Our target is a phage gp6-like head-tail connector protein from Bacillaceae, and the binder is a nanobody.

Here is the target: MTEQEKNDLLNDVKSYLRITWNEEDEDLSKMIDRNIAYFKTVTGSDVDFVNDGQNRQLLLDRCRYVRNHAVEEFEENFRSEIMNLQFRLYVVEETTNGTT

And the starting nanobody, numbered sequentially along its chain: QVQLQESGGGLVQAGGSLRLSCAASAAISTFYMTGWYRQAPGKERAAAAAADSDGLTVAADSVKGRFTISRDNAKNTVYLQMNSLKPEDTAVYYCAAFRKLSGWISYWGQGTQVTVSS

Folding the sequences together gives this model.
Amino acid sequence: MTEQEKNDLLNDVKSYLRITWNEEDEDLSKMIDRNIAYFKTVTGSDVDFVNDGQNRQLLLDRCRYVRNHAVEEFEENFRSEIMNLQFRLYVVEETTNGTT
Amino acid sequence: QVQLQESGGGLVQAGGSLRLSCAASAAISTFYMTGWYRQAPGKERAAAAAADSDGLTVAADSVKGRFTISRDNAKNTVYLQMNSLKPEDTAVYYCAAFRKLSGWISYWGQGTQVTVSS
Repeated sequence: MTEQEKNDLLNDVKSYLRITWNEEDEDLSKMIDRNIAYFKTVTGSDVDFVNDGQNRQLLLDRCRYVRNHAVEEFEENFRSEIMNLQFRLYVVEETTNGTT
Repeated sequence: QVQLQESGGGLVQAGGSLRLSCAASAAISTFYMTGWYRQAPGKERAAAAAADSDGLTVAADSVKGRFTISRDNAKNTVYLQMNSLKPEDTAVYYCAAFRKLSGWISYWGQGTQVTVSS
């Protein structure tokens, strides 16, 4: 993801959360990075949040849940969307012997 | 290790129906998701339909309303009922099982051929 794409994503997240100030930008960017890593963990692959609007909306919703201290409810409330993301990505992960 | 074995493929005329079965060597109730992928000639493997352990289902737009997934936990078997079949549904159909939400680990069957003639 380019620096411009990262900045555009930060601005989208701020707009979605109705944040009009800049003092939290570093903390919000770290939150976004952690949420991108979450989706890599649950899918086993890098997820396109730039060109896929469904993926982008799911990331924004995760950010909202983290911001509102409700992250433990995210997976249950978005099970269908997470399942659909995993299913669409055609993720194949091999169980590797001797690697941990 | 989980073994998945598909059956029920074959040749069918357009508009017809077919039911695929996937027998698992482990309790399917313990998987986060089980379902079906398909690979048409010269294409990448694509999602068809899947269900989670609570019966929540997802399906590709191309098969919605025509394909129905179901599970029989007592027989460790996942079924795909395919109705109103079209020539573009011709593919090798693979059963897949996904152990857990986090750390996405998948098991795959060897595939069963479905051929839909016009």

The site is mostly helical, taking in the target's V42, T43, R79, S80 and M83 through Y90, plus G44 in a loop. Nothing here comes from an assay: structures and effects on binding are all computed. Each design changes the nanobody and is compared with the baseline, the best so far.

We begin with A50→L and A59→P in CDR2, and S106→N in CDR3. The starting nanobody has no reliably modelled position on the target, so the old residues have no known partners. I read the prediction as a loss for binding. The variant stays unplaced, leaving no contacts to explain why.

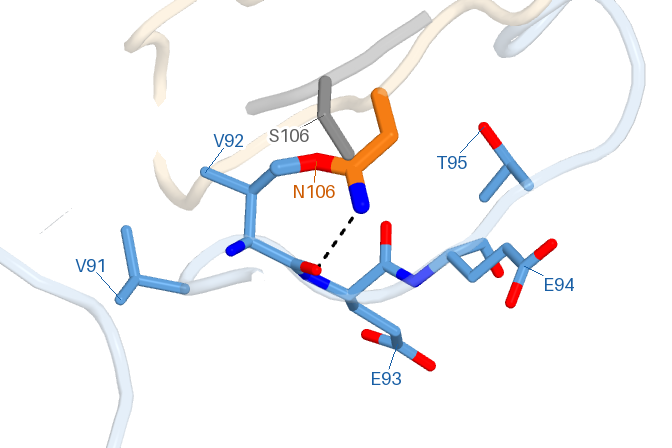
S106→N near target residues V91 to T95, with the old side chain gray, the new one orange and the target blue. The close-ups each come from a single predicted structure, whose polar contacts are dashed; the text goes by what most predictions agree on, which may be fewer bonds.

Next come D52→E in CDR2, with S102→L and S106→L in CDR3, again without known partners. With these introduced, predicted affinity falls. No convincing complex emerges, and I cannot single out a cause.

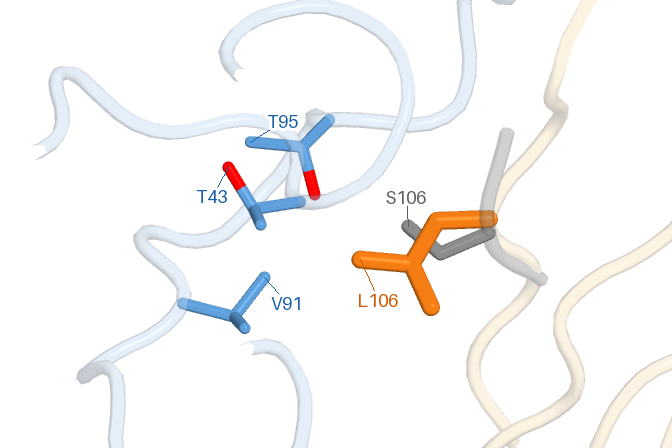
S106→L near target T43, V91 and T95, with the old binder overlaid on the new pose.

Now take A50→P, D54→S and S106→W, also at unplaced residues. In silico, these should lower affinity. Docking remains uncertain. Proline may strain the backbone, but its effect is not isolated.

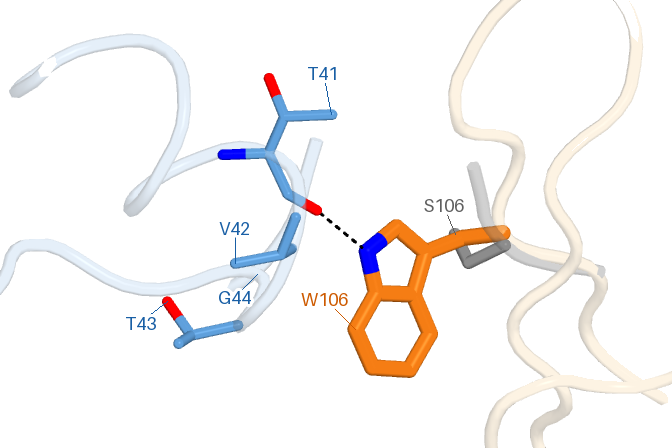
S106→W near target T41 to G44, with the old binder overlaid on the new pose.

What about A50→G alone, removing a methyl group with no assigned contact? This variant is predicted to be affinity-neutral. The glycine just grazes the target's M83 and F87, probably too lightly to matter, and the baseline stays.

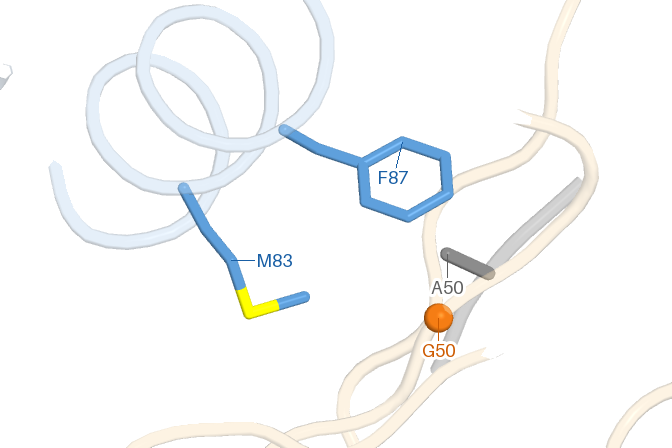
A50→G beside target M83 and F87.

The same alanine can grow instead, with A50→F. As I read the model, that is a non-event for binding. The ring finds no dependable partner, so size here seems insufficient to settle the complex.

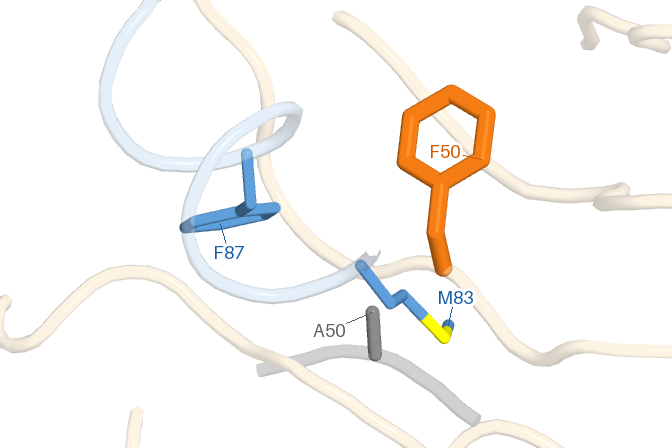
A50→F beside target M83 and F87.

Turning to CDR3, L101→R replaces an unplaced hydrophobic residue with a positive one. Computed affinity rises. The arginine lies against the target's E75 and forms a salt bridge with it, while its backbone hydrogen-bonds to target Q86. Complementary charge plausibly helps locate the loop. This becomes the baseline.

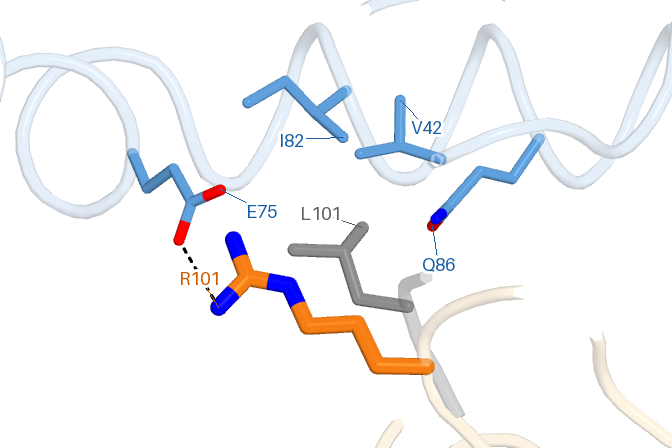
L101→R among target V42, E75, I82 and Q86.

Next door, S102→V changes a serine that brushes the target's T41 and V42. In silico, it should leave affinity about the same. The valine has no lasting contact, the nanobody shifts, and R101 loses its bond to target Q86. The contacts do not explain why that costs so little. We keep the serine.

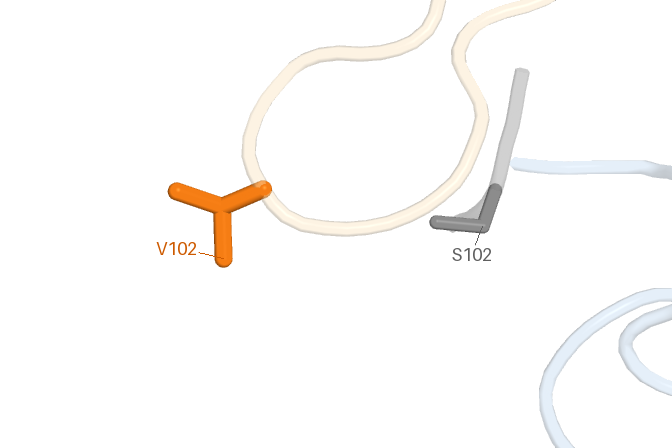
S102→V, with the old binder overlaid on the new pose and no target residue close enough to draw.

Consider Y32→N and M33→I in CDR1, with W104→L. The tyrosine packs against and hydrogen-bonds to target Q86, the methionine rests on target M83 and F87, and the tryptophan skims target T43. The combination is modelled as affinity-reducing. The complex becomes uncertain, perhaps because CDR1 loses its fit to the helix, though any of the three could be responsible.

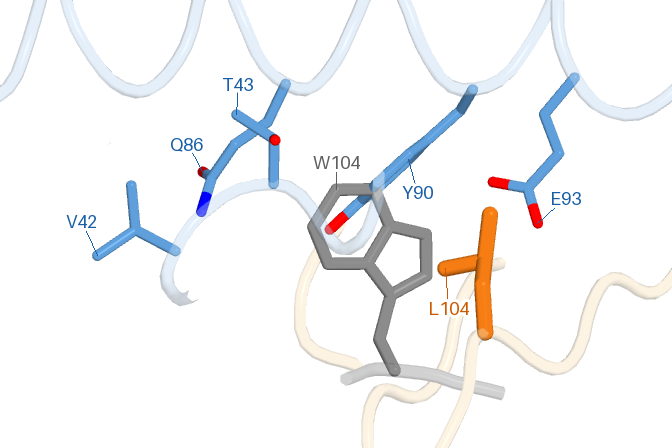
W104→L near target V42, T43, Q86, Y90 and E93.

F98→L replaces a CDR3 ring that only glances off the target's Y90. To my eye, the prediction is a large loss for binding. The nanobody no longer has a clear placement. So light a contact does not explain this; the residue may influence the shape of this particular loop.

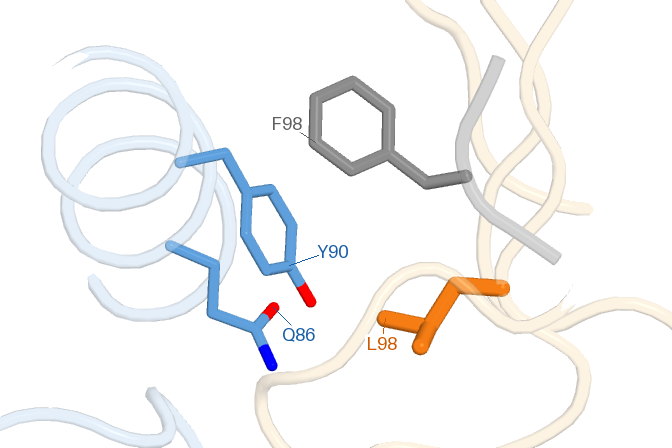
F98→L near target Q86 and Y90.

Now we combine M33→I, R101→T and S106→A. M33 lies on target M83 and F87, R101 engages target E75 and Q86, and S106 brushes target T99 and T100. With these in place, expected affinity drops. Again the placement is unreliable. Threonine cannot make the salt bridge and isoleucine may fit the helix poorly, but I cannot separate those effects.

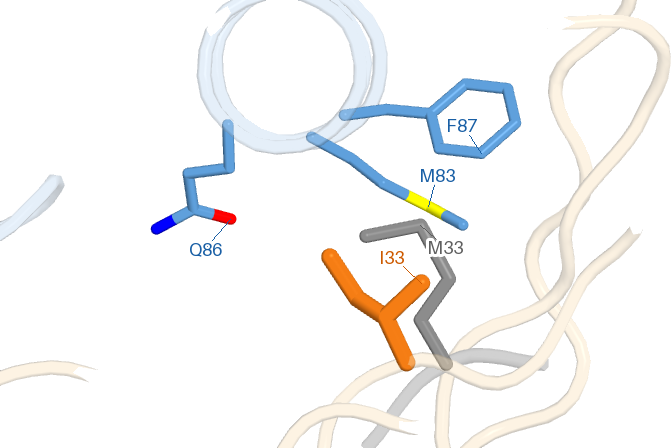
M33→I beside target M83, Q86 and F87.

S102→R revisits the serine at the edge of target T41 and V42. By computation, it should hardly alter affinity. The arginine does form a salt bridge with target E75, but R101 already serves that carboxylate in the baseline, so another charge may add little. The serine stays.

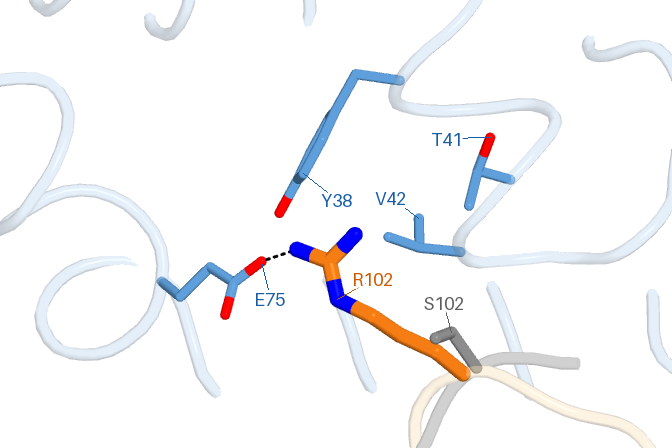
S102→R among target Y38, T41, V42 and E75.

The next design has A51→V, F98→A and W104→F, at residues that lightly touch target M83, Y90 and T43, respectively. This variant is predicted to enhance affinity, and it becomes the baseline. V51 still only grazes target M83, and A98 has no consistent partner, but F104 packs against target V91 and E93. The smaller ring may seat better, although the credit belongs to the set. Evidently F98 is dispensable in this setting.

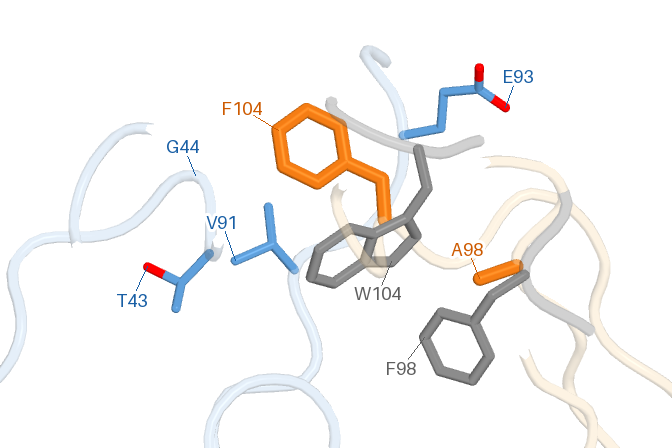
W104→F and F98→A with target T43, G44, V91 and E93, the old binder overlaid on the new pose.

From there we try R101→G, F104→W and I105→L. R101 now holds target Q86 through its backbone, F104 lies on target V91 and E93, and I105 pairs backbone to backbone with those same two. I take this as a predicted loss for binding. No trustworthy complex remains. A more flexible, bulkier loop might disturb that pairing.

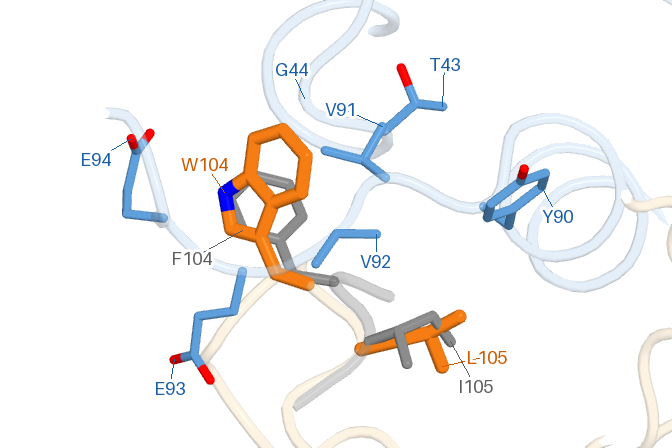
F104→W and I105→L near target T43, G44 and Y90 to E94, with the variant overlaid on the earlier pose.

Now for A98→F, G103→S and I105→V. A98 has no regular partner, G103 skims target Q86 and V91, and I105 makes its backbone bonds to target V91 and E93. With these introduced, modelled affinity rises sharply, giving a new baseline.

S103 nestles among target T43, Q86, L89 and Y90, bonding backbone to backbone with T43 and hydrogen-bonding to the backbone of Q86. The restored F98 packs on target F87, and V105 on target Y90. M33 gains contact with target Q86, while R101 loses its bond there. A small polar anchor flanked by hydrophobic packing probably suits this surface, though no one change is isolated.

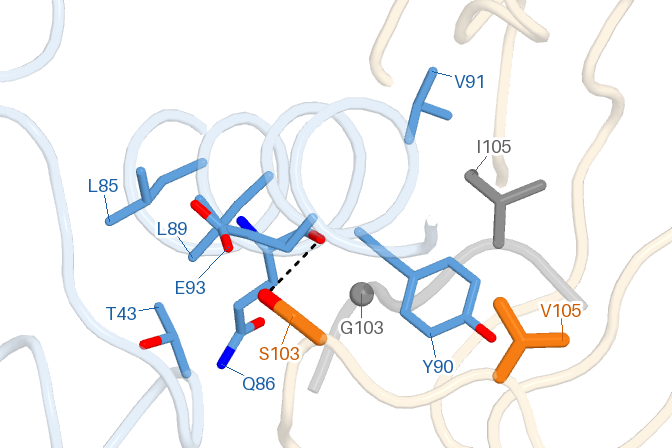
G103→S and I105→V among target T43, Q86, L89, Y90 and V91.

Then we have F98→R, R101→L and F104→W. F98 rests on target F87, R101 now just brushes target V42 and Q86, and F104 covers target G44. In silico, these should greatly lower affinity.

Yet new contacts abound: R98 reaches target V42's backbone and Q86, L101 meets target E75, I82 and Q86, W104 spans target T43, G44 and E93, and S53 bonds to target R79. But the nanobody shifts, losing Y37's packing on target F87, L56's on target R79, and S103's backbone bond to target T43. The gains apparently cannot replace those anchors.

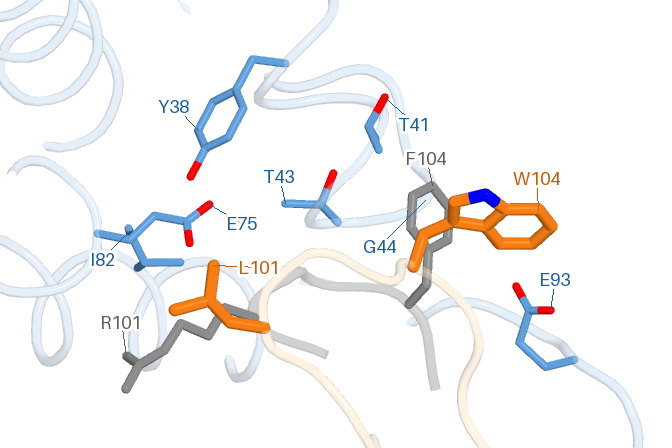
F104→W and R101→L near target T43, G44, E75, I82 and E93, with the old binder overlaid on the new pose.

S103→D alters the serine tucked among target T43, Q86, L89 and Y90. This variant is computed to be strongly affinity-reducing. The aspartate merely brushes target Y90. F98 trades target F87 for Y90, M33 leaves target Q86, and framework W108 leaves target Y90. A larger, charged group likely fits badly in a snug spot that offers backbone carbonyls.

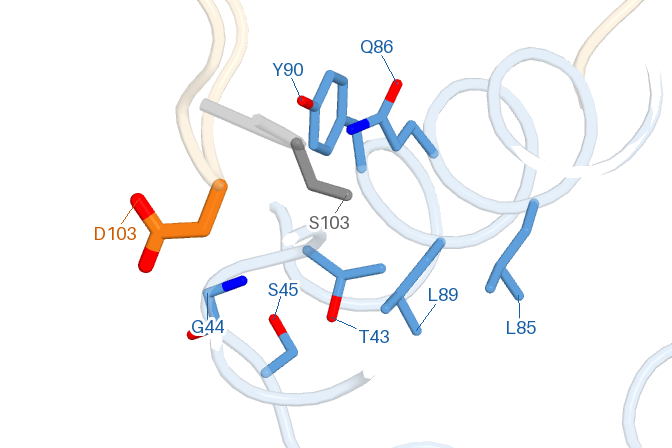
S103→D among target T43, G44, Q86, L89 and Y90.

Back in CDR2, D52→V replaces an aspartate that forms a salt bridge with target R79 and packs on target M83. The way I see it, the model shows a large loss for binding. Valine keeps the packing but cannot pair with the charge. M33 also loses target M83 and Q86, although Y32 picks up M83 and S103 adds a bond to target T43's backbone. The salt bridge probably helps hold this end in register.

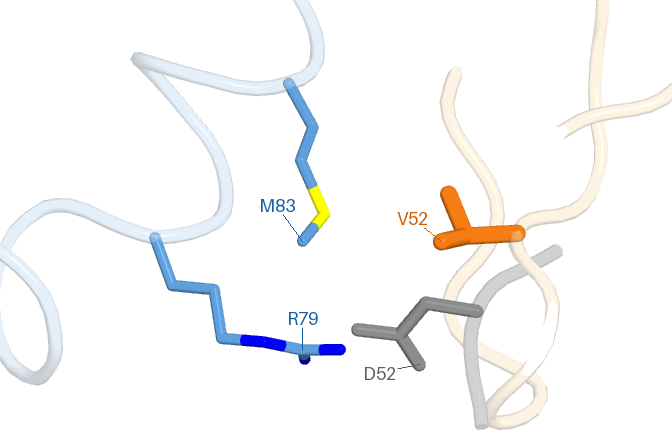
D52→V beside target R79 and M83.

The best design overall is therefore the one that introduced S103. It carries A51→V, L101→R, W104→F, G103→S and I105→V, and is predicted to bind far better than the start, with a confidently modelled interface.

Its sequence is: QVQLQESGGGLVQAGGSLRLSCAASAAISTFYMTGWYRQAPGKERAAAAAVDSDGLTVAADSVKGRFTISRDNAKNTVYLQMNSLKPEDTAVYYCAAFRKRSSFVSYWGQGTQVTVSS

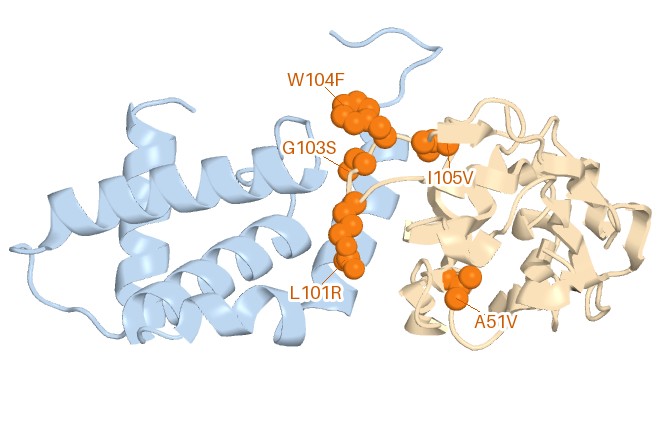
The final complex, with the target pale blue, the binder pale orange and side chains that differ from the start as orange spheres.

So what does this target want? The predictions favor hydrophobic and aromatic cover along its helix. The binder's M33, Y37, A47, A50, V58 and F98 gather around target F87; M33, L56 and V58 cover target M83; and V105 and W108 meet target Y90. The binder's F104 lies on target G44.

They also favor well-placed polar groups: acidic D52 and D54 facing target R79, Y32 bonding to target Q86, and a small, neutral serine at 103 linking target T43 and Q86. Of these, 52 and 103 have the clearest support from single changes. Arginine at 101 helps early, but its salt bridge is absent from the final interface, and 102 tolerates both substitutions tried alone.

The predictions argue against aspartate at 103 and against removing the charge at 52, and they suggest caution with leucine or arginine at 98. Above all, they discourage collecting new contacts at the expense of the anchors on target R79, F87 and T43.